Stepwise changes to an antibody against a Myb-like domain

The target was a Myb-like domain-containing protein from Alphaproteobacteria, represented by a short chain that may be just one domain of it. The binding site spanned several helices and their adjoining loops, and the binder was an antibody Fv. All structures and binding effects described here were predicted by computer, and none was measured.

Target sequence: MRSRYGKWSEEELKQLAAIVAAGYTPFRAAAKFKRSIESCRSQARKMGVPFENLQTKRRNILAKCAAAEKALAR

Starting antibody: VH: QVQLKQSGPGLVQPGGSLSITCTVSGFYLLVIDIHWVRQSPGKGLEWLGVIKLSGNTDYNTPFTSRLSINKDNSKSQVFFKMNSLQSNDTAIYYCARLGYGKYYGFQYWGQGTLVTVSA VL: DIQMTQSPVILSVSPGERVSFSCRASQSVSNKLHWYQQRTNGSPRLLIKYTSILESGIPSRFSGSGSGTDFTLSINSVESEDIADYYCQQNLSSPYTFGAGTKLELK

Co-folded model of the target and the binder:
Amino acid sequence: MRSRYGKWSEEELKQLAAIVAAGYTPFRAAAKFKRSIESCRSQARKMGVPFENLQTKRRNILAKCAAAEKALAR
Amino acid sequence: QVQLKQSGPGLVQPGGSLSITCTVSGFYLLVIDIHWVRQSPGKGLEWLGVIKLSGNTDYNTPFTSRLSINKDNSKSQVFFKMNSLQSNDTAIYYCARLGYGKYYGFQYWGQGTLVTVSA
Amino acid sequence: DIQMTQSPVILSVSPGERVSFSCRASQSVSNKLHWYQQRTNGSPRLLIKYTSILESGIPSRFSGSGSGTDFTLSINSVESEDIADYYCQQNLSSPYTFGAGTKLELK
Repeated sequence: MRSRYGKWSEEELKQLAAIVAAGYTPFRAAAKFKRSIESCRSQARKMGVPFENLQTKRRNILAKCAAAEKALAR
Repeated sequence: QVQLKQSGPGLVQPGGSLSITCTVSGFYLLVIDIHWVRQSPGKGLEWLGVIKLSGNTDYNTPFTSRLSINKDNSKSQVFFKMNSLQSNDTAIYYCARLGYGKYYGFQYWGQGTLVTVSA
Repeated sequence: DIQMTQSPVILSVSPGERVSFSCRASQSVSNKLHWYQQRTNGSPRLLIKYTSILESGIPSRFSGSGSGTDFTLSINSVESEDIADYYCQQNLSSPYTFGAGTKLELK
């Protein structure tokens, strides 16, 4: 199925912001709006609510795992 | 490249009104709140209120009767108006934005607008 | 309203010294406590968010600690560019409130 192109409606922009705030990936947004991943990522950045990048997310996950290991070792 | 640029008067007579426009760039007012803070010699930094992404406002209690904040999302402008100014309202007025996150600190500030209420 | 009390009013230190700024809240603000620097004629600048997290672009000599009602900002080796006023601020609850500030002077 082809990606949508063209202007984002106000409702779509609000929904995109909510998806970012909930911590979903750009892939989830692309599926919902039937737009390319880069279109969703670019629009979120333009609005000032960018998606968390993959390396930052991986780093945060690793930090949580390290904290959990430290707590268990007590 | 997030910027908040302020306009507005420098001089207000007692009993007069203050109007400041905060023009934002690098983000959309449709999805981000804008706060107002002033800094005066007598009371330091005071939070005045917020216009939320929805357009709803929340004002600090001492200012509820004389403060009005509005916006135009399409023009990227926030309009701050305060009435019935007196000498103790002399201050630098700032628009400010939180960083991304509900409880983030004020990551971005306007340059400030000095407002002097002459006797 | 949550009152934020900063002490001392003025800190006078020599370059290279460690300095600490105190901030106390009248009730718990959890970790929703932020620190700002303000240089003469400048707007406030976010230094530390969430009590202890350094804002991007802030030198590593700055640090924050504490929890609940008792918070500390520290500079481990003061530089001349650190001459400024320093403010703590809570945003756990409305109205958001600031401390009265601590002025840092070099001697």

Heavy-chain residues carry the prefix H:, light-chain residues carry L:, and those without a prefix belong to the target. Numbering runs sequentially along each chain instead of following an antibody scheme.

At the outset, CDR-H1 supplied most of the contacts. H:Tyr28 lay against Leu13, Lys46 and Met47, and its backbone formed a hydrogen bond with that of Met47. H:Leu30 rested on Glu10, Leu13 and Lys14, H:Val31 on Ala17 and Met47, and H:Ile32 on Gly48 and Val49. From CDR-H3, H:Tyr100 reached Val20 and Val49. Each trial was built on, and compared with, the working design, meaning the best one found up to that point.

The first trial combined H:Phe27Glu/H:Leu30Asp/H:Arg97His and was predicted to be very harmful. H:Phe27 had grazed Lys46, Met47 and Gly48, H:Leu30 had covered part of a helix, and H:Arg97 in CDR-H3 had just reached Gly48. The variant could not be placed reliably on the target, so its new contacts were unknown. Exchanging hydrophobic side chains for acids may have been costly, particularly beside the acidic Glu10, but no one replacement could be blamed. The starting antibody remained the working design.

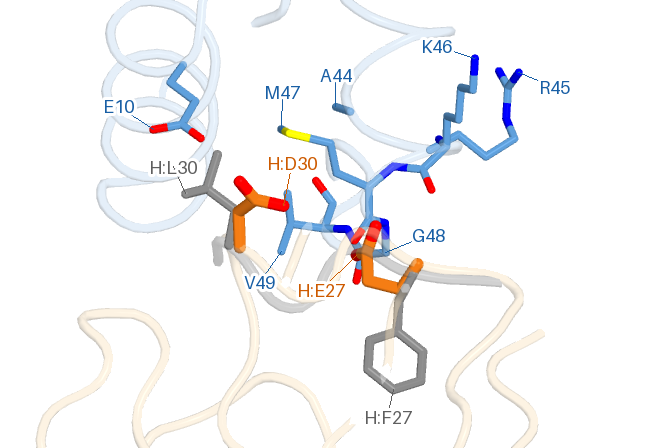
H:Leu30Asp and H:Phe27Glu are overlaid on the earlier pose near Glu10, Lys46, Met47 and Gly48, with old side chains in gray, new ones in orange and target residues in blue. Each close-up shows one of several predicted models, with close polar atoms joined by dashes; only those that persist from model to model count as bonds in the text.

H:Gly26Leu, in CDR-H1, ranked far lower. The glycine had only brushed Lys46, and with leucine there was no dependable model of the complex. So little contact could hardly explain the loss. Glycine can adopt backbone angles that strain other residues, and the loop may have needed that freedom.

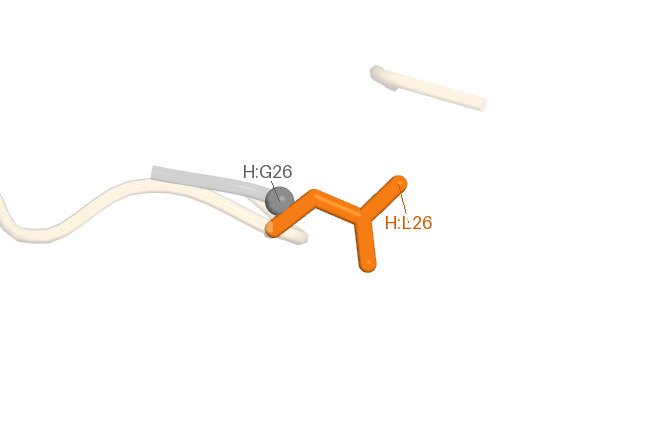
H:Gly26Leu is overlaid on the earlier pose, with no target residue near enough to be drawn.

The set H:Gly26Asn/H:Tyr28Phe/H:Leu30Phe was expected to hurt badly. It removed the glycine near Lys46, took the hydroxyl off the ring lying against Leu13, Lys46 and Met47, and enlarged the side chain facing Glu10 and Lys14. The binding arrangement became uncertain, and the effects of the individual replacements could not be separated.

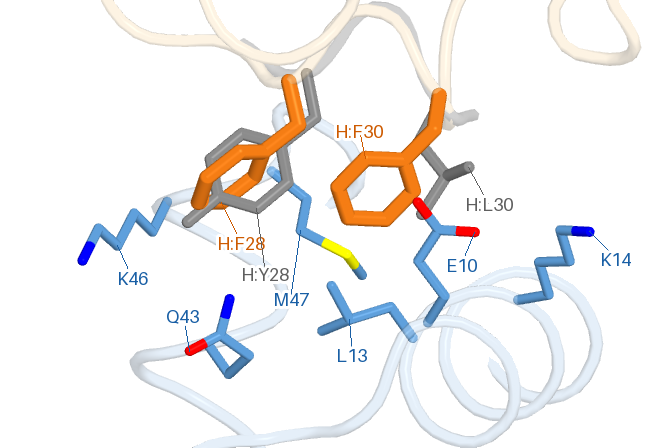
H:Tyr28Phe and H:Leu30Phe are shown on the earlier pose with Glu10, Leu13, Lys14, Lys46 and Met47.

With H:Tyr28Arg, the design was greatly inferior by the score. Tyrosine had offered a broad ring to Leu13, Met47 and Lys46, whereas the arginine variant found no convincing position on the target. Arginine could in principle keep the backbone hydrogen bond to Met47, so the side chain was the likelier problem. A flexible, positively charged group was probably a poor match for a hydrophobic patch bordered by a lysine.

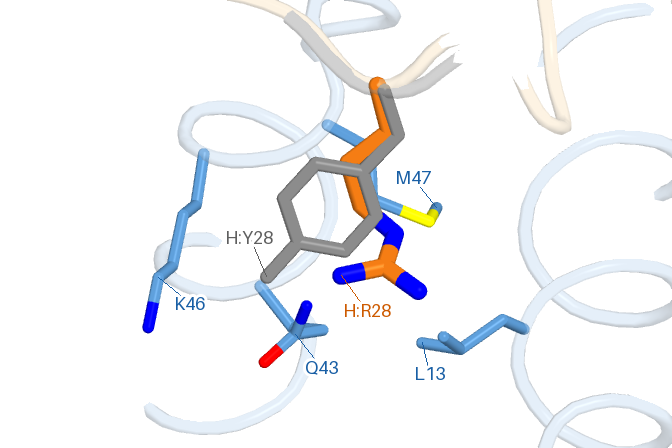
H:Tyr28Arg is superimposed on the earlier pose beside Leu13, Gln43, Lys46 and Met47.

H:Gly26Gln was predicted to be strongly harmful. The faint contact with Lys46 gave way to a complex that could not be modelled with confidence. Since polar glutamine fared as poorly as nonpolar leucine, the trouble seemed to lie in having a side chain here at all.

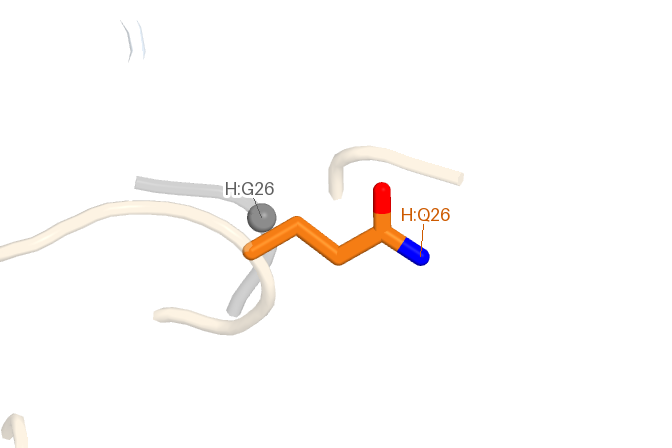
H:Gly26Gln appears on the earlier pose, with no target residue within drawing range.

The combination H:Phe27Val/H:Tyr28Leu/H:Leu30Val ranked much lower. Each position stayed hydrophobic but became smaller, and no trustworthy arrangement replaced the old contacts along Glu10, Leu13, Lys14 and Lys46 to Gly48. Taken as a group, the replacements suggested that CDR-H1 needed the right size and shape as well as a nonpolar surface.

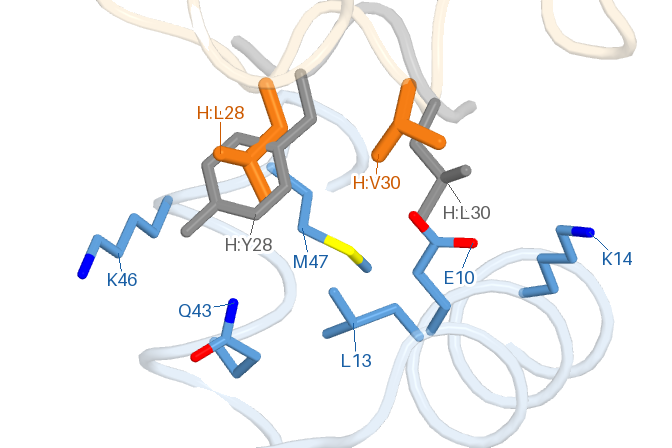
H:Tyr28Leu and H:Leu30Val are overlaid on the earlier pose near Glu10, Leu13, Lys14, Lys46 and Met47.

H:Gly26Pro was expected to hurt severely. Where glycine had sat at the edge of the interface by Lys46, proline left the docking unresolved. Its ring restricts the backbone more than any other side chain, so the result agreed with the idea that this loop relied on a conformation peculiar to glycine.

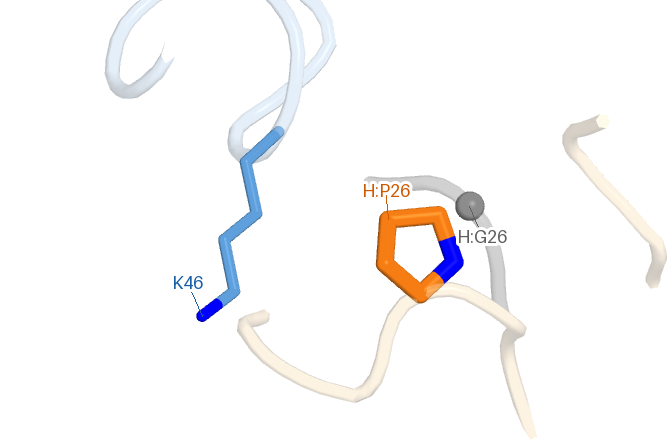
H:Gly26Pro is shown on the earlier pose next to Lys46.

The trial of H:Ser54Asp/H:Lys102Ile/L:Asn31Asp ranked higher, and this variant became the working design. None of the original residues had held a lasting contact with the target. Now L:Asp31, in CDR-L1, formed a salt bridge with Lys64, and H:Ile102, in CDR-H3, lightly touched Ala21 and Gly23. H:Asp54, in CDR-H2, still made no consistent contact, and H:Ile32 stopped packing against Gly48. The salt bridge was a plausible source of the gain, as was a nonpolar side chain beside a nonpolar surface. All the replacements also made the antibody less positive, which might suit a target rich in lysine and arginine. Because they arrived together, their shares were unknown.

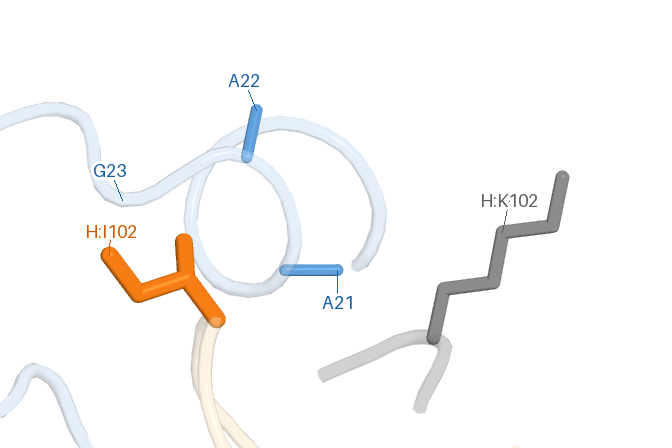
H:Lys102Ile is shown near Ala21, Ala22 and Gly23, with the old binder laid onto the new pose.

On this new background, H:Phe27Asp was predicted to be very harmful. The phenylalanine had only skimmed Lys46, Met47 and Gly48, yet aspartate left no reliable model of binding. Whatever attraction an acid might have had for Lys46 did not compensate. A phenylalanine at this point in CDR-H1 often tucks into the antibody and supports the loop, a job that a small charged group would do poorly.

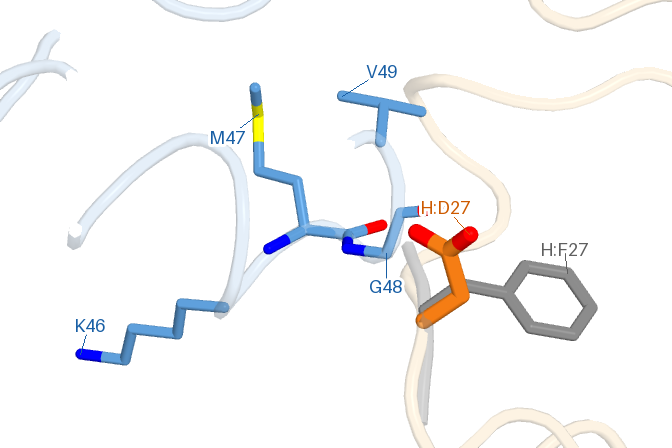
H:Phe27Asp is overlaid on the earlier pose beside Lys46, Met47, Gly48 and Val49.

H:Phe27Tyr proved far inferior by the score. It kept the ring near Lys46, Met47 and Gly48 and added only a hydroxyl, but the variant could not be positioned with any certainty. The light contacts did not account for such sensitivity. One reading, which also fitted aspartate, was that the ring occupied a snug nonpolar space with no tolerance for a polar group.

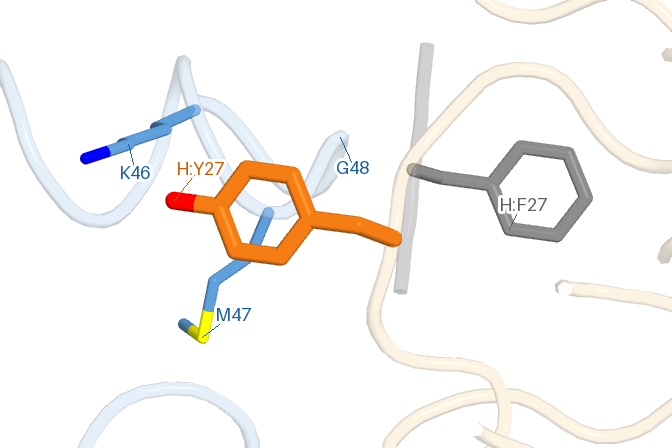
H:Phe27Tyr is superimposed on the earlier pose by Lys46, Met47 and Gly48.

H:Tyr100Leu, in CDR-H3, was predicted to be harmless but no real help, and it was not carried forward. In the working design the tyrosine lay against Val49, while leucine reached both Val49 and Pro50. An aliphatic side chain could apparently stand in for the ring on this hydrophobic loop, although the wider contact brought no clear advantage.

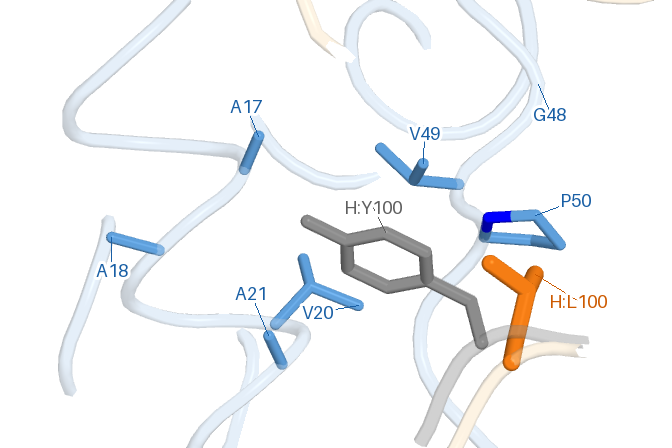
H:Tyr100Leu is shown among Ala17, Val20, Ala21, Val49 and Pro50.

H:Tyr100Val was expected to help and entered the working design. Valine kept the contact with Val49, and in neighboring CDR-H1, H:Val31 gained a contact with Leu13. A compact, branched side chain may have let the loops settle against the target in a way that the longer tyrosine and leucine did not. The visible gain thus lay away from the replaced residue.

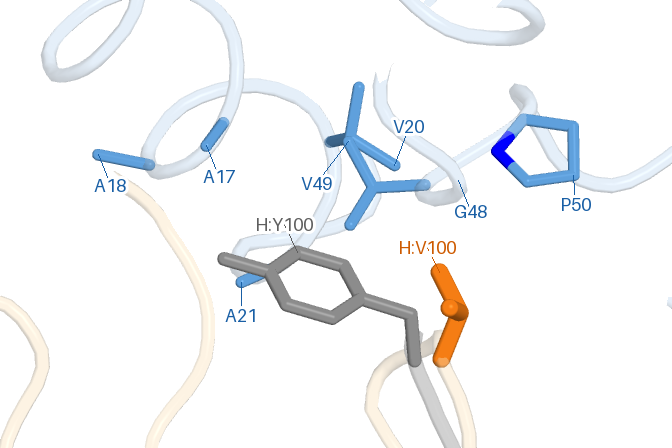
H:Tyr100Val is shown with Ala17, Val20, Ala21, Val49 and Pro50.

H:Leu30Phe ranked lower. Phenylalanine met Glu10, Leu13 and Lys14 just as leucine had, but the adjacent H:Val31 lost its packing against Leu13 and Met47. The larger ring probably held this stretch of the loop away from the surface, preserving its own contacts at its neighbor's expense. Leucine was retained.

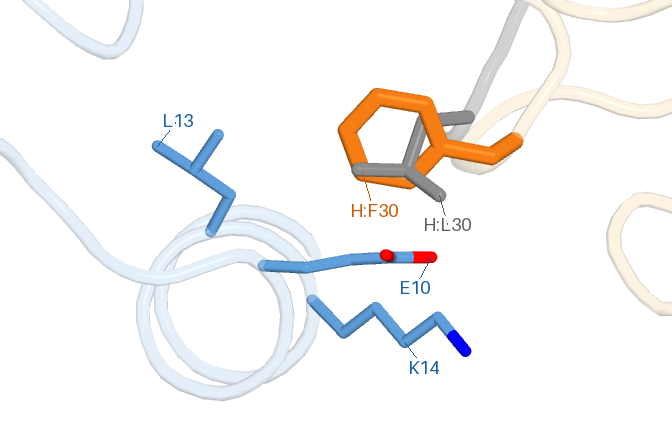
H:Leu30Phe is shown against Glu10, Leu13 and Lys14.

H:Tyr104Pro was superior by the score and was carried forward. Neither the tyrosine nor the proline touched the target consistently, so contacts did not explain the gain. Proline may have steadied CDR-H3 in a shape suited to binding, though that was only an inference from its rigid backbone.

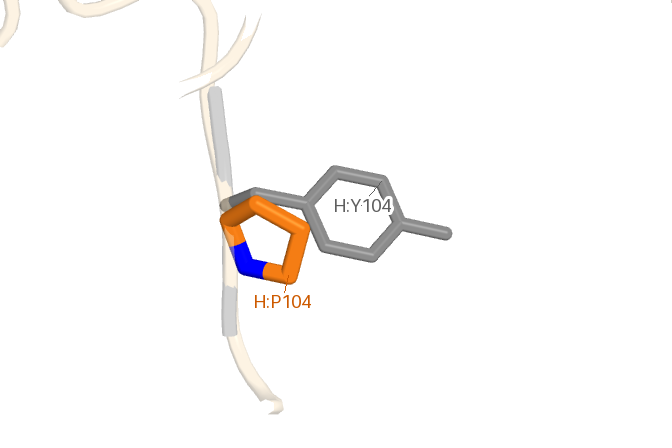
H:Tyr104Pro is shown with no target residue close enough to appear.

H:Ile102Tyr was predicted to be harmful and was set aside. In the working design, isoleucine brushed Ala21, Ala22, Gly23 and Glu52. Tyrosine kept only the faint contact with Glu52, and H:Phe27, which by then packed against Gly48, ceased to do so. The small residues at the end of this helix seemed to accommodate an aliphatic side chain better than a long ring with a polar tip.

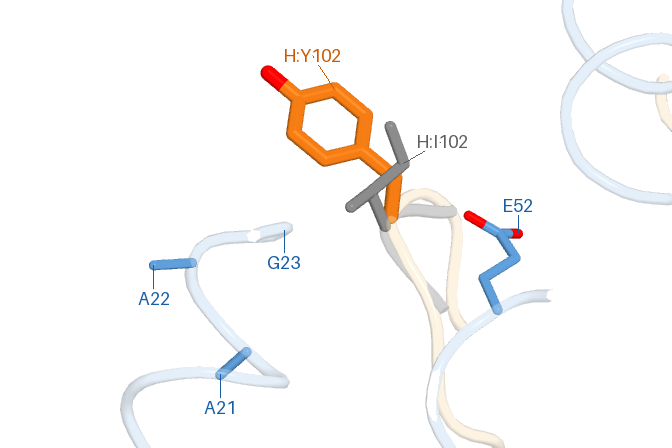
H:Ile102Tyr is shown near Ala21, Ala22, Gly23 and Glu52.

H:Phe27Tyr was tried again on the current working design and ranked far lower. Phenylalanine now sat against Gly48, while the tyrosine variant once more yielded no credible arrangement. Changes elsewhere in the antibody had not made the hydroxyl any more acceptable.

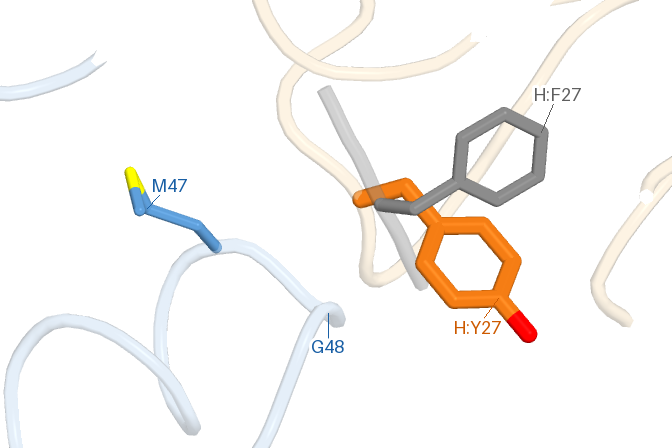
H:Phe27Tyr is shown beside Met47 and Gly48.

H:Ile32Val was predicted to be helpful and joined the working design. Isoleucine had packed against Val49, whereas valine, shorter by one carbon, only grazed it. Meanwhile H:Val31 gained a contact with Val49. Trimming one side chain apparently made room for its neighbor, much as the smaller residue at H:100 may have done.

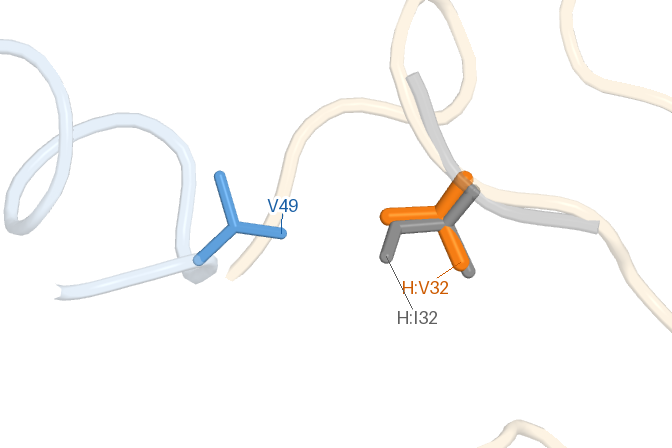
H:Ile32Val is shown next to Val49.

This was the best design overall, and it ranked far higher than the starting antibody. It carried H:Ile32Val/H:Ser54Asp/H:Tyr100Val/H:Lys102Ile/H:Tyr104Pro/L:Asn31Asp, and its interface was predicted with moderate confidence.

Final antibody: VH: QVQLKQSGPGLVQPGGSLSITCTVSGFYLLVVDIHWVRQSPGKGLEWLGVIKLDGNTDYNTPFTSRLSINKDNSKSQVFFKMNSLQSNDTAIYYCARLGVGIYPGFQYWGQGTLVTVSA VL: DIQMTQSPVILSVSPGERVSFSCRASQSVSDKLHWYQQRTNGSPRLLIKYTSILESGIPSRFSGSGSGTDFTLSINSVESEDIADYYCQQNLSSPYTFGAGTKLELK

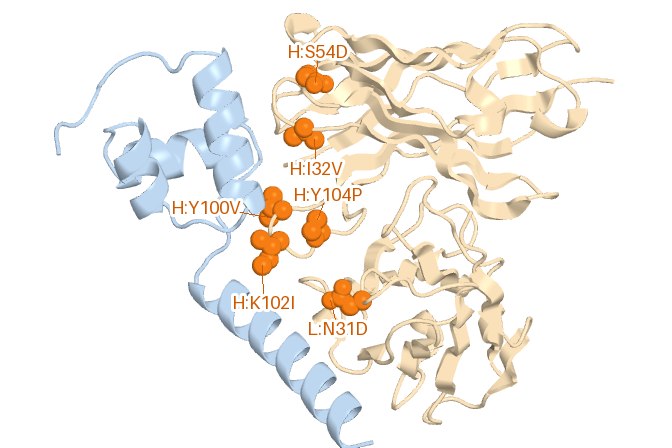
The whole final complex is shown with the target in pale blue, the binder in pale orange and the side chains that differ from the start as orange spheres.

Against this target, the predictions favored a closely fitted, mostly hydrophobic CDR-H1. H:Tyr28 lay on Leu13, Lys46 and Met47 with a backbone hydrogen bond to Met47, H:Leu30 covered Glu10, Leu13 and Lys14, and H:Val31 spanned Leu13, Ala17, Met47 and Val49. Glycine was preferred at H:26, and phenylalanine at H:27 beside Gly48. Small valines suited H:32 and H:100, the latter resting on Val49 and Pro50. Isoleucine suited H:102 against Ala22, and proline was favored at H:104 without any steady contact.

Around that core, H:Leu53 packed against Lys14 and H:Arg97 formed a hydrogen bond to the backbone of Gly48. Lys64 received a salt bridge from the acidic L:Asp31 and a backbone hydrogen bond involving L:Tyr50, while H:Tyr103 and L:Ile53 lay against both Asn60 and Lys64. None of these residues was tested alone. The predictions argued against a side chain at H:26, a polar group at H:27, arginine at H:28, and bulky rings at H:30, H:100 or H:102.